Engineer: The target is a toxin-antitoxin system toxin subunit from Flavonifractor, possibly one domain of it: MTIIKINPLETGQHPIQSQSGRRACWLEGYIEVPAHLHDAVWATYGWCDLKIEEGKLVGITPTERPPGPEPEPEPSPLDRLEALEEALAQTDETAIALFESQAEQASINAQQDDALLDIYDMLGG

The starting nanobody, numbered sequentially rather than by an antibody scheme, is: EVQLVESGGRLVRTGGSLRLSCAASGFTSGNPPMGWFRQAPGKEREVVAAIDPGGDTITHASFVKGRFTISRDNAKNTVYLQMNSLKPEDTAVYYCAARRRGGYYSVETYQYWGQGTQVTVSS

Modelled complex:
């Protein structure tokens, strides 16, 4: 099942999520995306206006996307050795940046998981 | 519609090994960035490992380094988690997840989730 947040973020983007095996919307403030709108919703990646009639999503209208941030590469521990060997030919600062990007990824994922766990505990309680 | 289906979770003894599989379908343009997450009852969901579309860039959480290995077979649209030297602390529901490249509200946010597979490690 695919769901979309009814109220957009301050940027104008509506967060979208899917999870296999869901039969009903599982997050407060979200609405089910019907199957015929899946491709359209994902094509906009949430940069759209929602048309809601009688509590159902009936359409979307794409909006302008702002430029997104570019992610840094996320090497594995084993790939860090290869990156360090290349960085010795360039600069030591490249190896440090790659390691810090890995730490940032883990922190961002933990923050997302905390929000999901809080919602899940509310539904389970 | 995108579907992620985990398999391979079961009961296993401390020190044992297990391989999880995640079959991906419904992606129109090939191989998304993917990862494995886990959630124990009453605990926060945490990242276990991540892998890029080509399989060349791999990240493991520090608590599983040397014990778990993520890999992918793009011909089968499948991602694996090889789990060795299992401990009771590894008991959790394991989730496969995928993210769309070029997302804006968070470039590291995973949007596609599987239903999960239970791994239980007994003493």
């Amino acid at each position: 099942m695919t769901i979309i947040k009814i109220n957009p973020l301050e940027t104008g983007q509506h967060p979208i999520q899917s999870q296999s095996g869901r039969r009903a919307c599982w997050l407060e403030g979200y609405i089910e995306v019907p199957a015929h709108l899946h491709d359209a919703v994902w094509a906009t990646y949430g940069w759209c206006d929602l048309k809601i009639e009688e509590g159902k999503l009936v359409g979307i209208t794409p909006t302008e996307r702002p430029p997104g941030p570019e992610p840094e590469p996320e090497p594995s521990p084993l790939d860090r050795l290869e990156a360090l060997e290349e960085a010795l030919a360039q600069t030591d600062e490249t190896a440090i940046a790659l390691f810090e990007s890995q730490a940032e990824q883990a922190s961002i994922n933990a923050q997302q998981d905390d929000a999901l766990l809080d919602i899940y505990d509310m539904l389970g309680g | 519609e995108v579907q992620l289906v985990e398999s391979g979770g079961r009961l296993v003894r401390t020190g044992g090994s297990l391989r999880l599989s995640c079959a991906a379908s419904g992606f129109t343009s090939g191989n998304p960035p993917m990862g494995w997450f886990r959630q124990a009852p009453g605990k926060e969901r945490e990242v276990v490992a991540a892998i890029d579309p080509g399989g060349d860039t791999i990240t493991h959480a520090s608590f599983v380094k040397g014990r778990f290995t993520i890999s992918r077979d793009n011909a089968k649209n499948t991602v694996y988690l090889q789990m060795n030297s299992l401990k009771p602390e590894d008991t959790a529901v394991y989730y496969c997840a995928a993210r769309r490249r070029g997302g804006y509200y968070s470039v590291e946010t995973y949007q596609y989730w599987g239903q999960g597979t239970q791994v239980t490690v007994s003493s």

Where do they meet?

Analyst: All structures and binding changes here are computed predictions, not observations. The binder's CDR3 lies against target Trp42, Tyr45, Trp47 and Gln13. Binder Gln111 and framework Trp113 pair backbones with target Ser18, and Trp113 also with Ser20.

Engineer: What about Asp56→Tyr + Arg100→Leu in the binder?

Analyst: Asp56, in CDR2, has no steady contact. Arg100, in CDR3, rests against target Trp42 and Tyr45 and hydrogen-bonds to the Trp42 backbone. Predicted binding is greatly reduced, with no reliable pose. Leucine's side chain cannot make that bond, which may contribute.

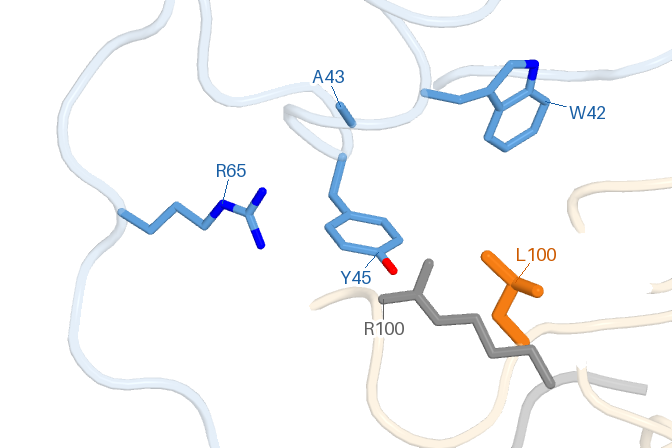
Arg100→Leu near target Trp42 and Tyr45, with the old side chain gray, the new orange and target residues blue. Throughout, dashed lines are the polar contacts of just the one model drawn; the text counts only contacts that most of the models share.

Engineer: And Tyr105→Trp + Val107→Thr, in CDR3?

Analyst: Tyr105 touches target Gln13 and Pro15, while Val107 has no stable partner. This candidate is expected to enhance affinity and becomes the working design. In a different pose, Trp105 meets target Tyr45, Gly68 and Pro69, and Thr107 grazes Leu9. The larger ring may offer more packing surface, but neither replacement is isolated.

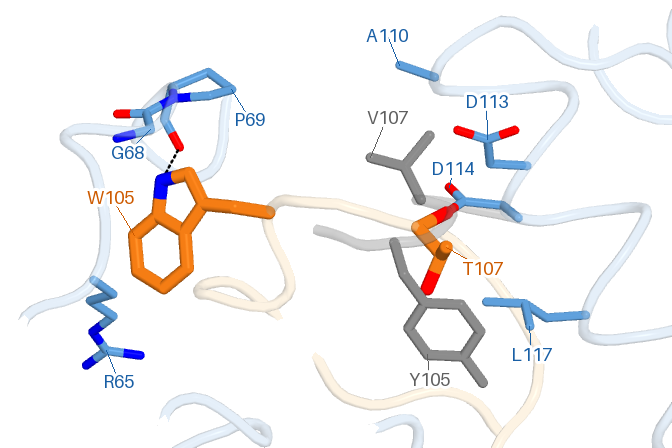
Tyr105→Trp + Val107→Thr, with the old binder overlaid on the new pose, near target Gly68 and Pro69.

Engineer: Arg99→Ile + Arg100→Met?

Analyst: CDR3's Arg99 sits near the like-charged target Arg80, and Arg100 still engages Trp42 and Tyr45. The pair ranks far worse, without a dependable pose. Losing Arg100's contacts plausibly outweighs any relief of repulsion.

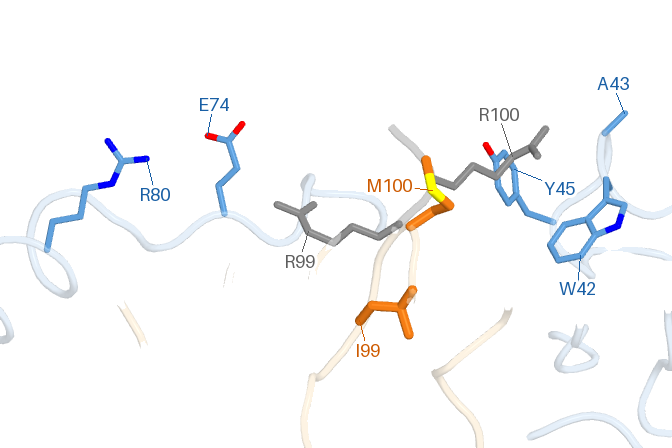
Arg99→Ile + Arg100→Met with target Trp42, Tyr45 and Arg80.

Engineer: Gly102→Pro + Thr107→Val?

Analyst: Gly102, in CDR3, brushes target Tyr45 and Pro71, and Thr107 brushes Leu9. The calculation strongly disfavors this and finds no convincing pose. Proline may restrict the loop, though threonine's hydroxyl is lost too.

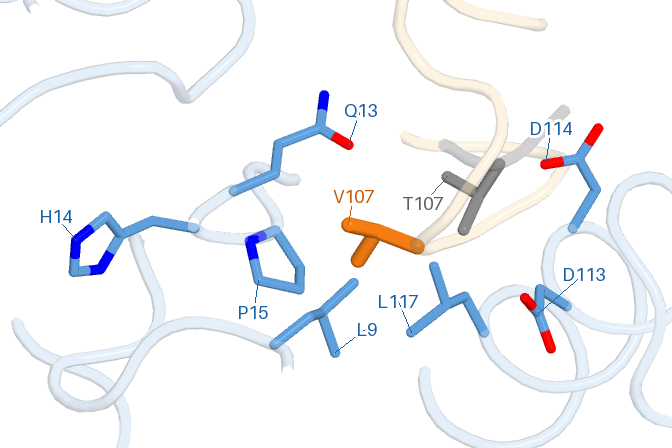
Thr107→Val overlaid on the earlier pose, near target Leu9 and Gln13.

Engineer: How does Thr59→Ala + Trp105→Phe fare?

Analyst: Thr59, in CDR2, contacts target Leu78 and Leu81, while Trp105 contacts Tyr45, Gly68 and Pro69. Predicted binding is reduced. The pose shifts: Ala59 only grazes Leu81, Phe105 keeps just Tyr45, and binder Ser106 loses its backbone bond to target Gln13. Both smaller side chains probably sacrifice packing.

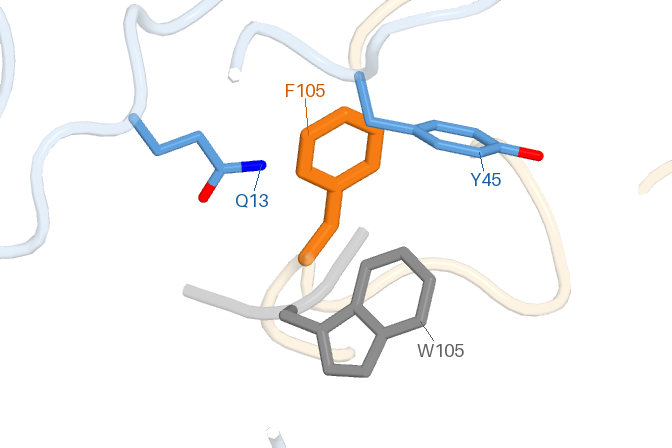
Trp105→Phe, with the old binder overlaid on the new pose, beside target Gln13 and Tyr45.

Engineer: Gly102→Thr + Tyr110→Glu?

Analyst: Gly102 lightly touches target Tyr45 and Pro71, and CDR3's Tyr110 has no steady contact. This is expected to hurt greatly, and no reliable pose emerges. A branched residue may fit poorly where glycine lets the loop turn.

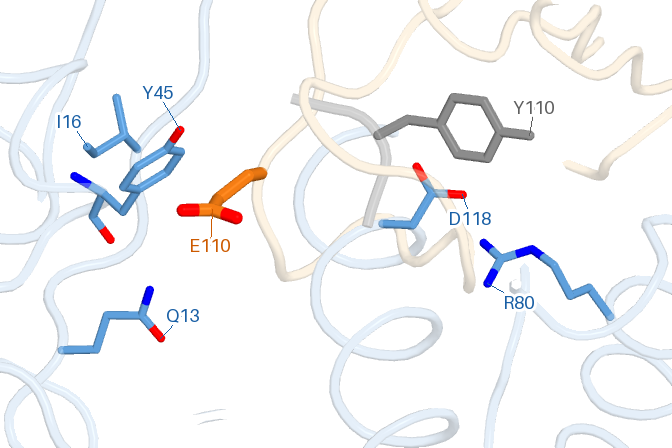
Tyr110→Glu overlaid on the earlier pose, near target Ile16 and Tyr45.

Engineer: Thr57→Tyr + Arg99→Tyr?

Analyst: Thr57, in CDR2, lacks a stable partner, and Arg99 neighbors target Arg80. The candidate ranks worse. Neither tyrosine finds a lasting contact. In the shifted pose, binder Tyr104 gains packing with target Arg65 and binder Gln111 bonds to Tyr45, but the Ser106 backbone bond to target Gln13 disappears, perhaps the costlier change.

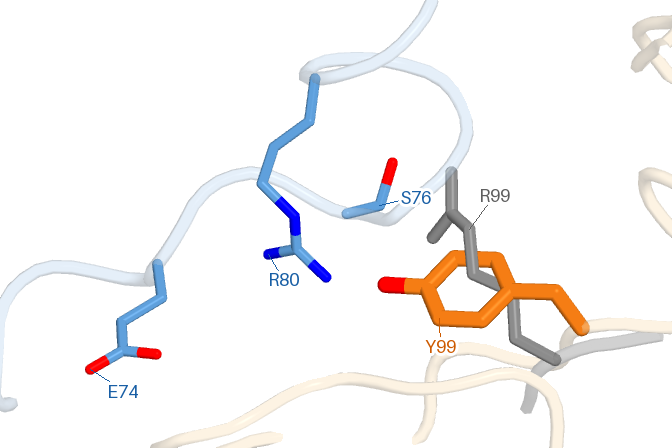
Arg99→Tyr with target Glu74, Ser76 and Arg80.

Engineer: Asp56→Glu + Thr109→Asn?

Analyst: Asp56 makes no steady contact, while Thr109, in CDR3, lies against target Asp118. Predicted binding is sharply reduced, leaving the pose uncertain. The contacts do not explain so large an effect from such mild replacements.

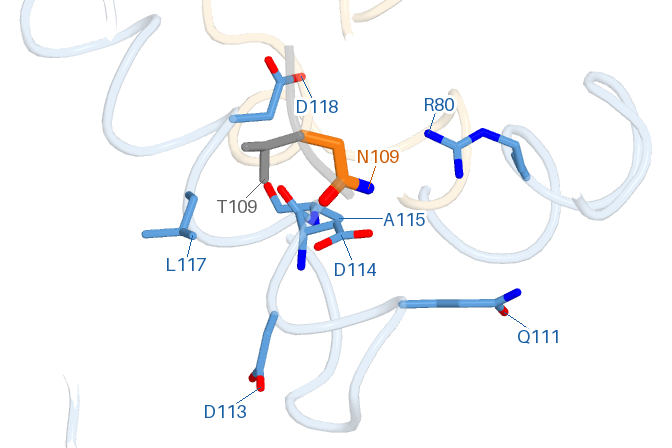
Thr109→Asn overlaid on the earlier pose, near target Asp114 and Asp118.

Engineer: Thr107→Val + Tyr110→Phe?

Analyst: Thr107 skims target Leu9, and Tyr110 has no regular partner. The pair is strongly disfavored by the calculation, with no trustworthy pose. Each replacement removes a hydroxyl, but no lost bond to the target accounts for the result.

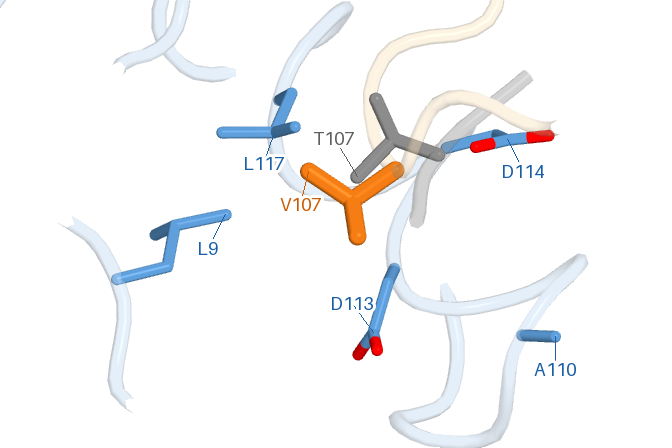
Thr107→Val overlaid on the earlier pose, near target Leu9 and Leu117.

Engineer: What of Thr109→Lys + Tyr110→Lys?

Analyst: Of these, only Thr109 steadily touches the target, at Asp118. The candidate ranks far worse and cannot be placed confidently. Adjacent positive charges might unsettle the loop despite that nearby acid.

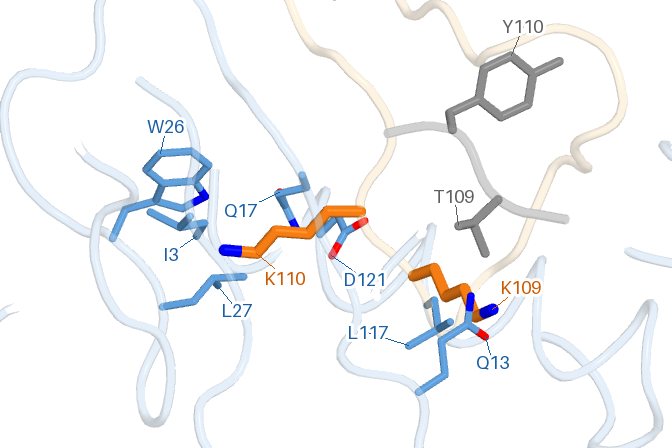
Thr109→Lys + Tyr110→Lys overlaid on the earlier pose, with target Gln13, Leu117 and Asp121.

Engineer: Tyr104→Thr + Tyr112→Ala?

Analyst: These CDR3 tyrosines lean on target Tyr45 and Trp42, respectively. Replacing them is expected to reduce affinity greatly, and no clear pose remains. Removing two rings from an aromatic patch is the likely cost.

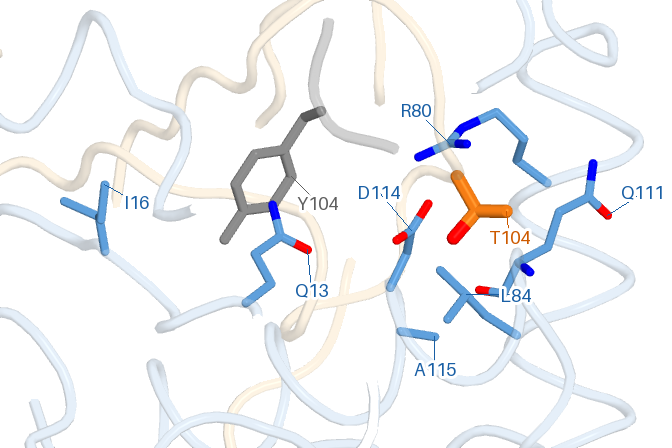
Tyr104→Thr overlaid on the earlier pose, near target Gln13 and Ile16.

Engineer: Arg99→Gly + Glu108→Asp?

Analyst: Arg99 lies near target Arg80, and CDR3's Glu108 has no lasting contact. Predicted binding is much reduced, without a reliable pose. Glycine could loosen the loop, but the isoleucine and tyrosine candidates also lose, so Arg99 may have a structural role.

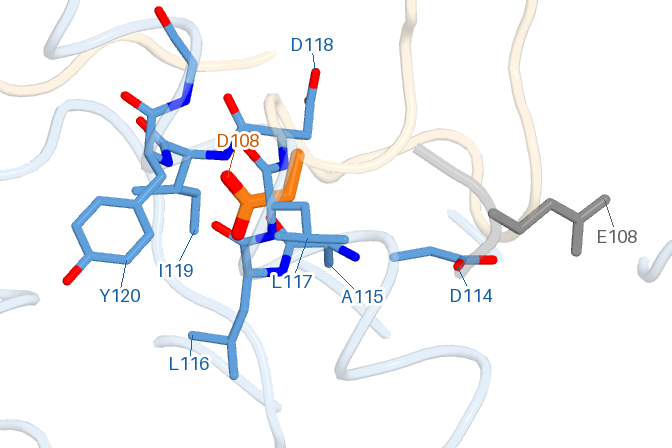
Glu108→Asp overlaid on the earlier pose, near target Asp118 and Asp121.

Engineer: Ser106→Thr + Thr107→Ile?

Analyst: Ser106 hydrogen-bonds to target Gln13 through both backbone and side chain, and Thr107 grazes Leu9. The calculation heavily disfavors this, giving no credible pose. Extra bulk may disturb the close approach to Gln13.

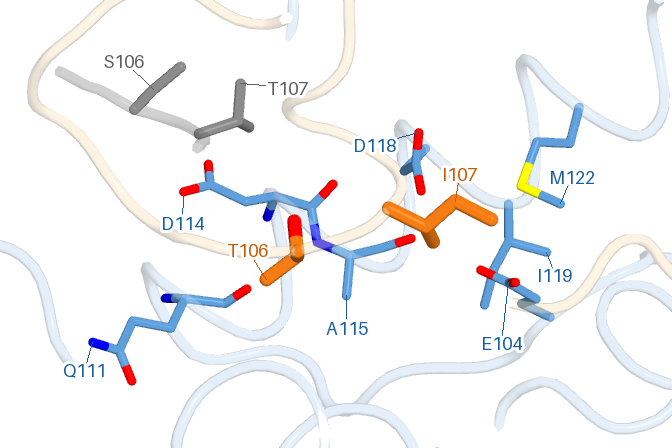
Ser106→Thr + Thr107→Ile overlaid on the earlier pose, with target Asp114 and Asp118.

Engineer: Gly103→Phe + Trp105→Val?

Analyst: Gly103 brushes target Tyr45, Arg65 and Pro71, while Trp105 rests on Tyr45, Gly68 and Pro69. This ranks far worse. The pose changes, and neither new residue holds a contact. Valine probably cannot replace the broad ring, and phenylalanine may crowd the loop.

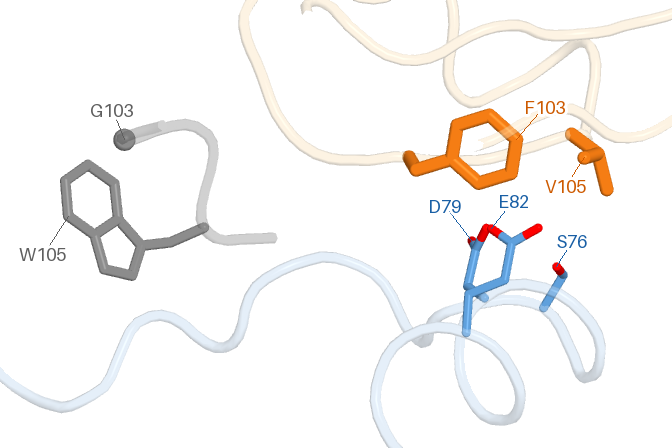
Gly103→Phe + Trp105→Val, with the old binder overlaid on the new pose, near target Ser76, Asp79 and Glu82.

Engineer: Tyr104→Val + Tyr110→Asn?

Analyst: Tyr104 sits against target Tyr45, and Tyr110 lacks a steady partner. The pair is expected to hurt. In a different pose, Val104 only skims Tyr45, while Asn110 contacts it and bonds to the target Ile16 backbone. Those gains apparently do not repay the lost aromatic packing.

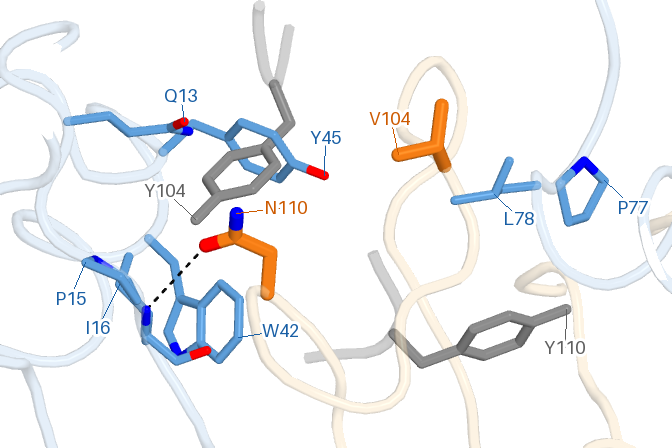
Tyr104→Val + Tyr110→Asn, with the old binder overlaid on the new pose, near target Ile16 and Tyr45.

Engineer: Thr109→Asn + Tyr110→Phe?

Analyst: Thr109 touches target Asp118, and Tyr110 has no stable contact. Predicted binding is improved, making this the working design. Neither new residue steadily touches the target, but the pose shifts and binder Trp105 gains target Ile16, suggesting an indirect benefit. Both replacements appear in earlier losing pairs, which casts suspicion on their partners there, Asp56→Glu and Thr107→Val.

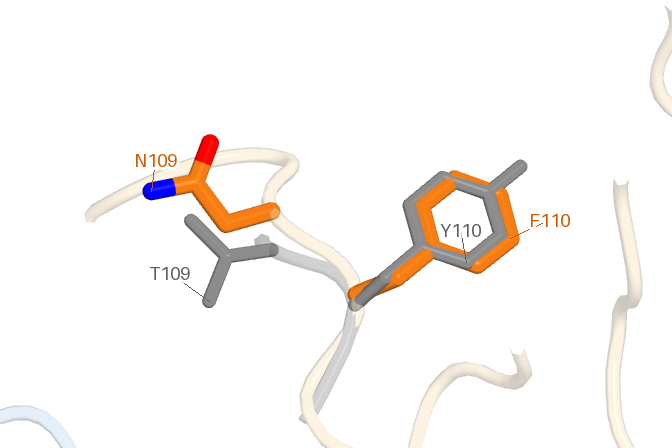
Thr109→Asn + Tyr110→Phe, with the old binder overlaid on the new pose and no target residue close enough to draw.

Engineer: Arg100→Asp + Gly102→Asn?

Analyst: Arg100 lies against target Trp42 and Tyr45, and Gly102's backbone now bonds to Tyr45. This is expected to reduce affinity substantially. In a different pose, both new residues merely graze Tyr45. As with leucine and methionine, aspartate may miss arginine's flat cationic group, which suits aromatic rings.

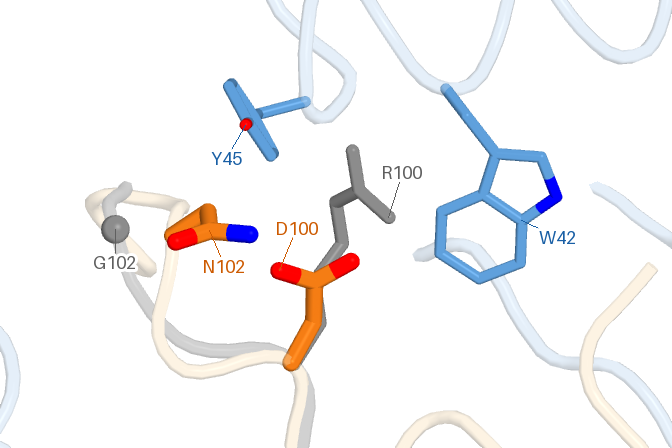
Arg100→Asp + Gly102→Asn, with the old binder overlaid on the new pose, beside target Trp42 and Tyr45.

Engineer: Ile58→Leu + Arg101→Leu?

Analyst: Ile58, in CDR2, has no steady contact, while CDR3's Arg101 bonds through its backbone to target Tyr45. The candidate ranks far worse. The pose shifts, neither leucine holds a contact, and binder Ser106 loses both bonds to target Gln13. A change in loop shape could explain this.

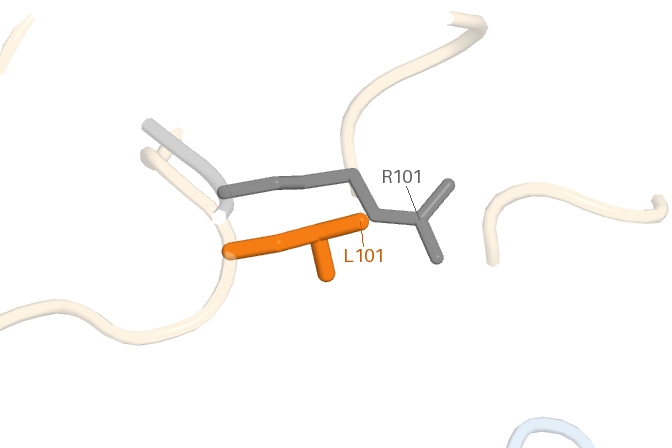
Arg101→Leu, with the old binder overlaid on the new pose and no target residue close enough to draw.

Engineer: Which design ranks best overall?

Analyst: The one carrying Tyr105→Trp + Val107→Thr + Thr109→Asn + Tyr110→Phe. It ranks far better than the start, with moderate confidence in its predicted interface: EVQLVESGGRLVRTGGSLRLSCAASGFTSGNPPMGWFRQAPGKEREVVAAIDPGGDTITHASFVKGRFTISRDNAKNTVYLQMNSLKPEDTAVYYCAARRRGGYWSTENFQYWGQGTQVTVSS

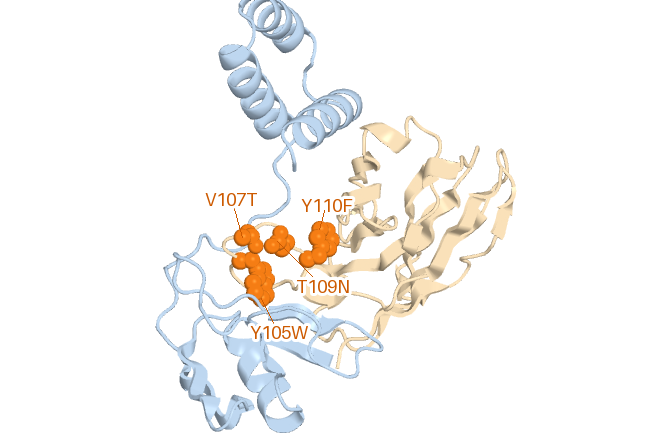
The final complex, target pale blue and binder pale orange, with side chains that differ from the start as orange spheres.

Engineer: What does this target want from a binder?

Analyst: The predictions favor a CDR3 that covers target Trp42, Tyr45 and Trp47 with large, flat groups: Arg100, Tyr104, Trp105 and Tyr112. Hydrogen bonds surround that patch, from binder Arg101 and Gly102 to target Tyr45, from small, polar Ser106 to Gln13, and from the backbones of binder Gln111, Trp113 and Gly114 to target residues 18–20. Thr107, Asn109 and Phe110 are favored in combination, probably indirectly.

The predictions disfavor shrinking the contacting aromatics, replacing arginines 99–101, or adding bulk at Gly102, Gly103 and Ser106. Because every candidate changes two residues, each single-position preference remains an inference.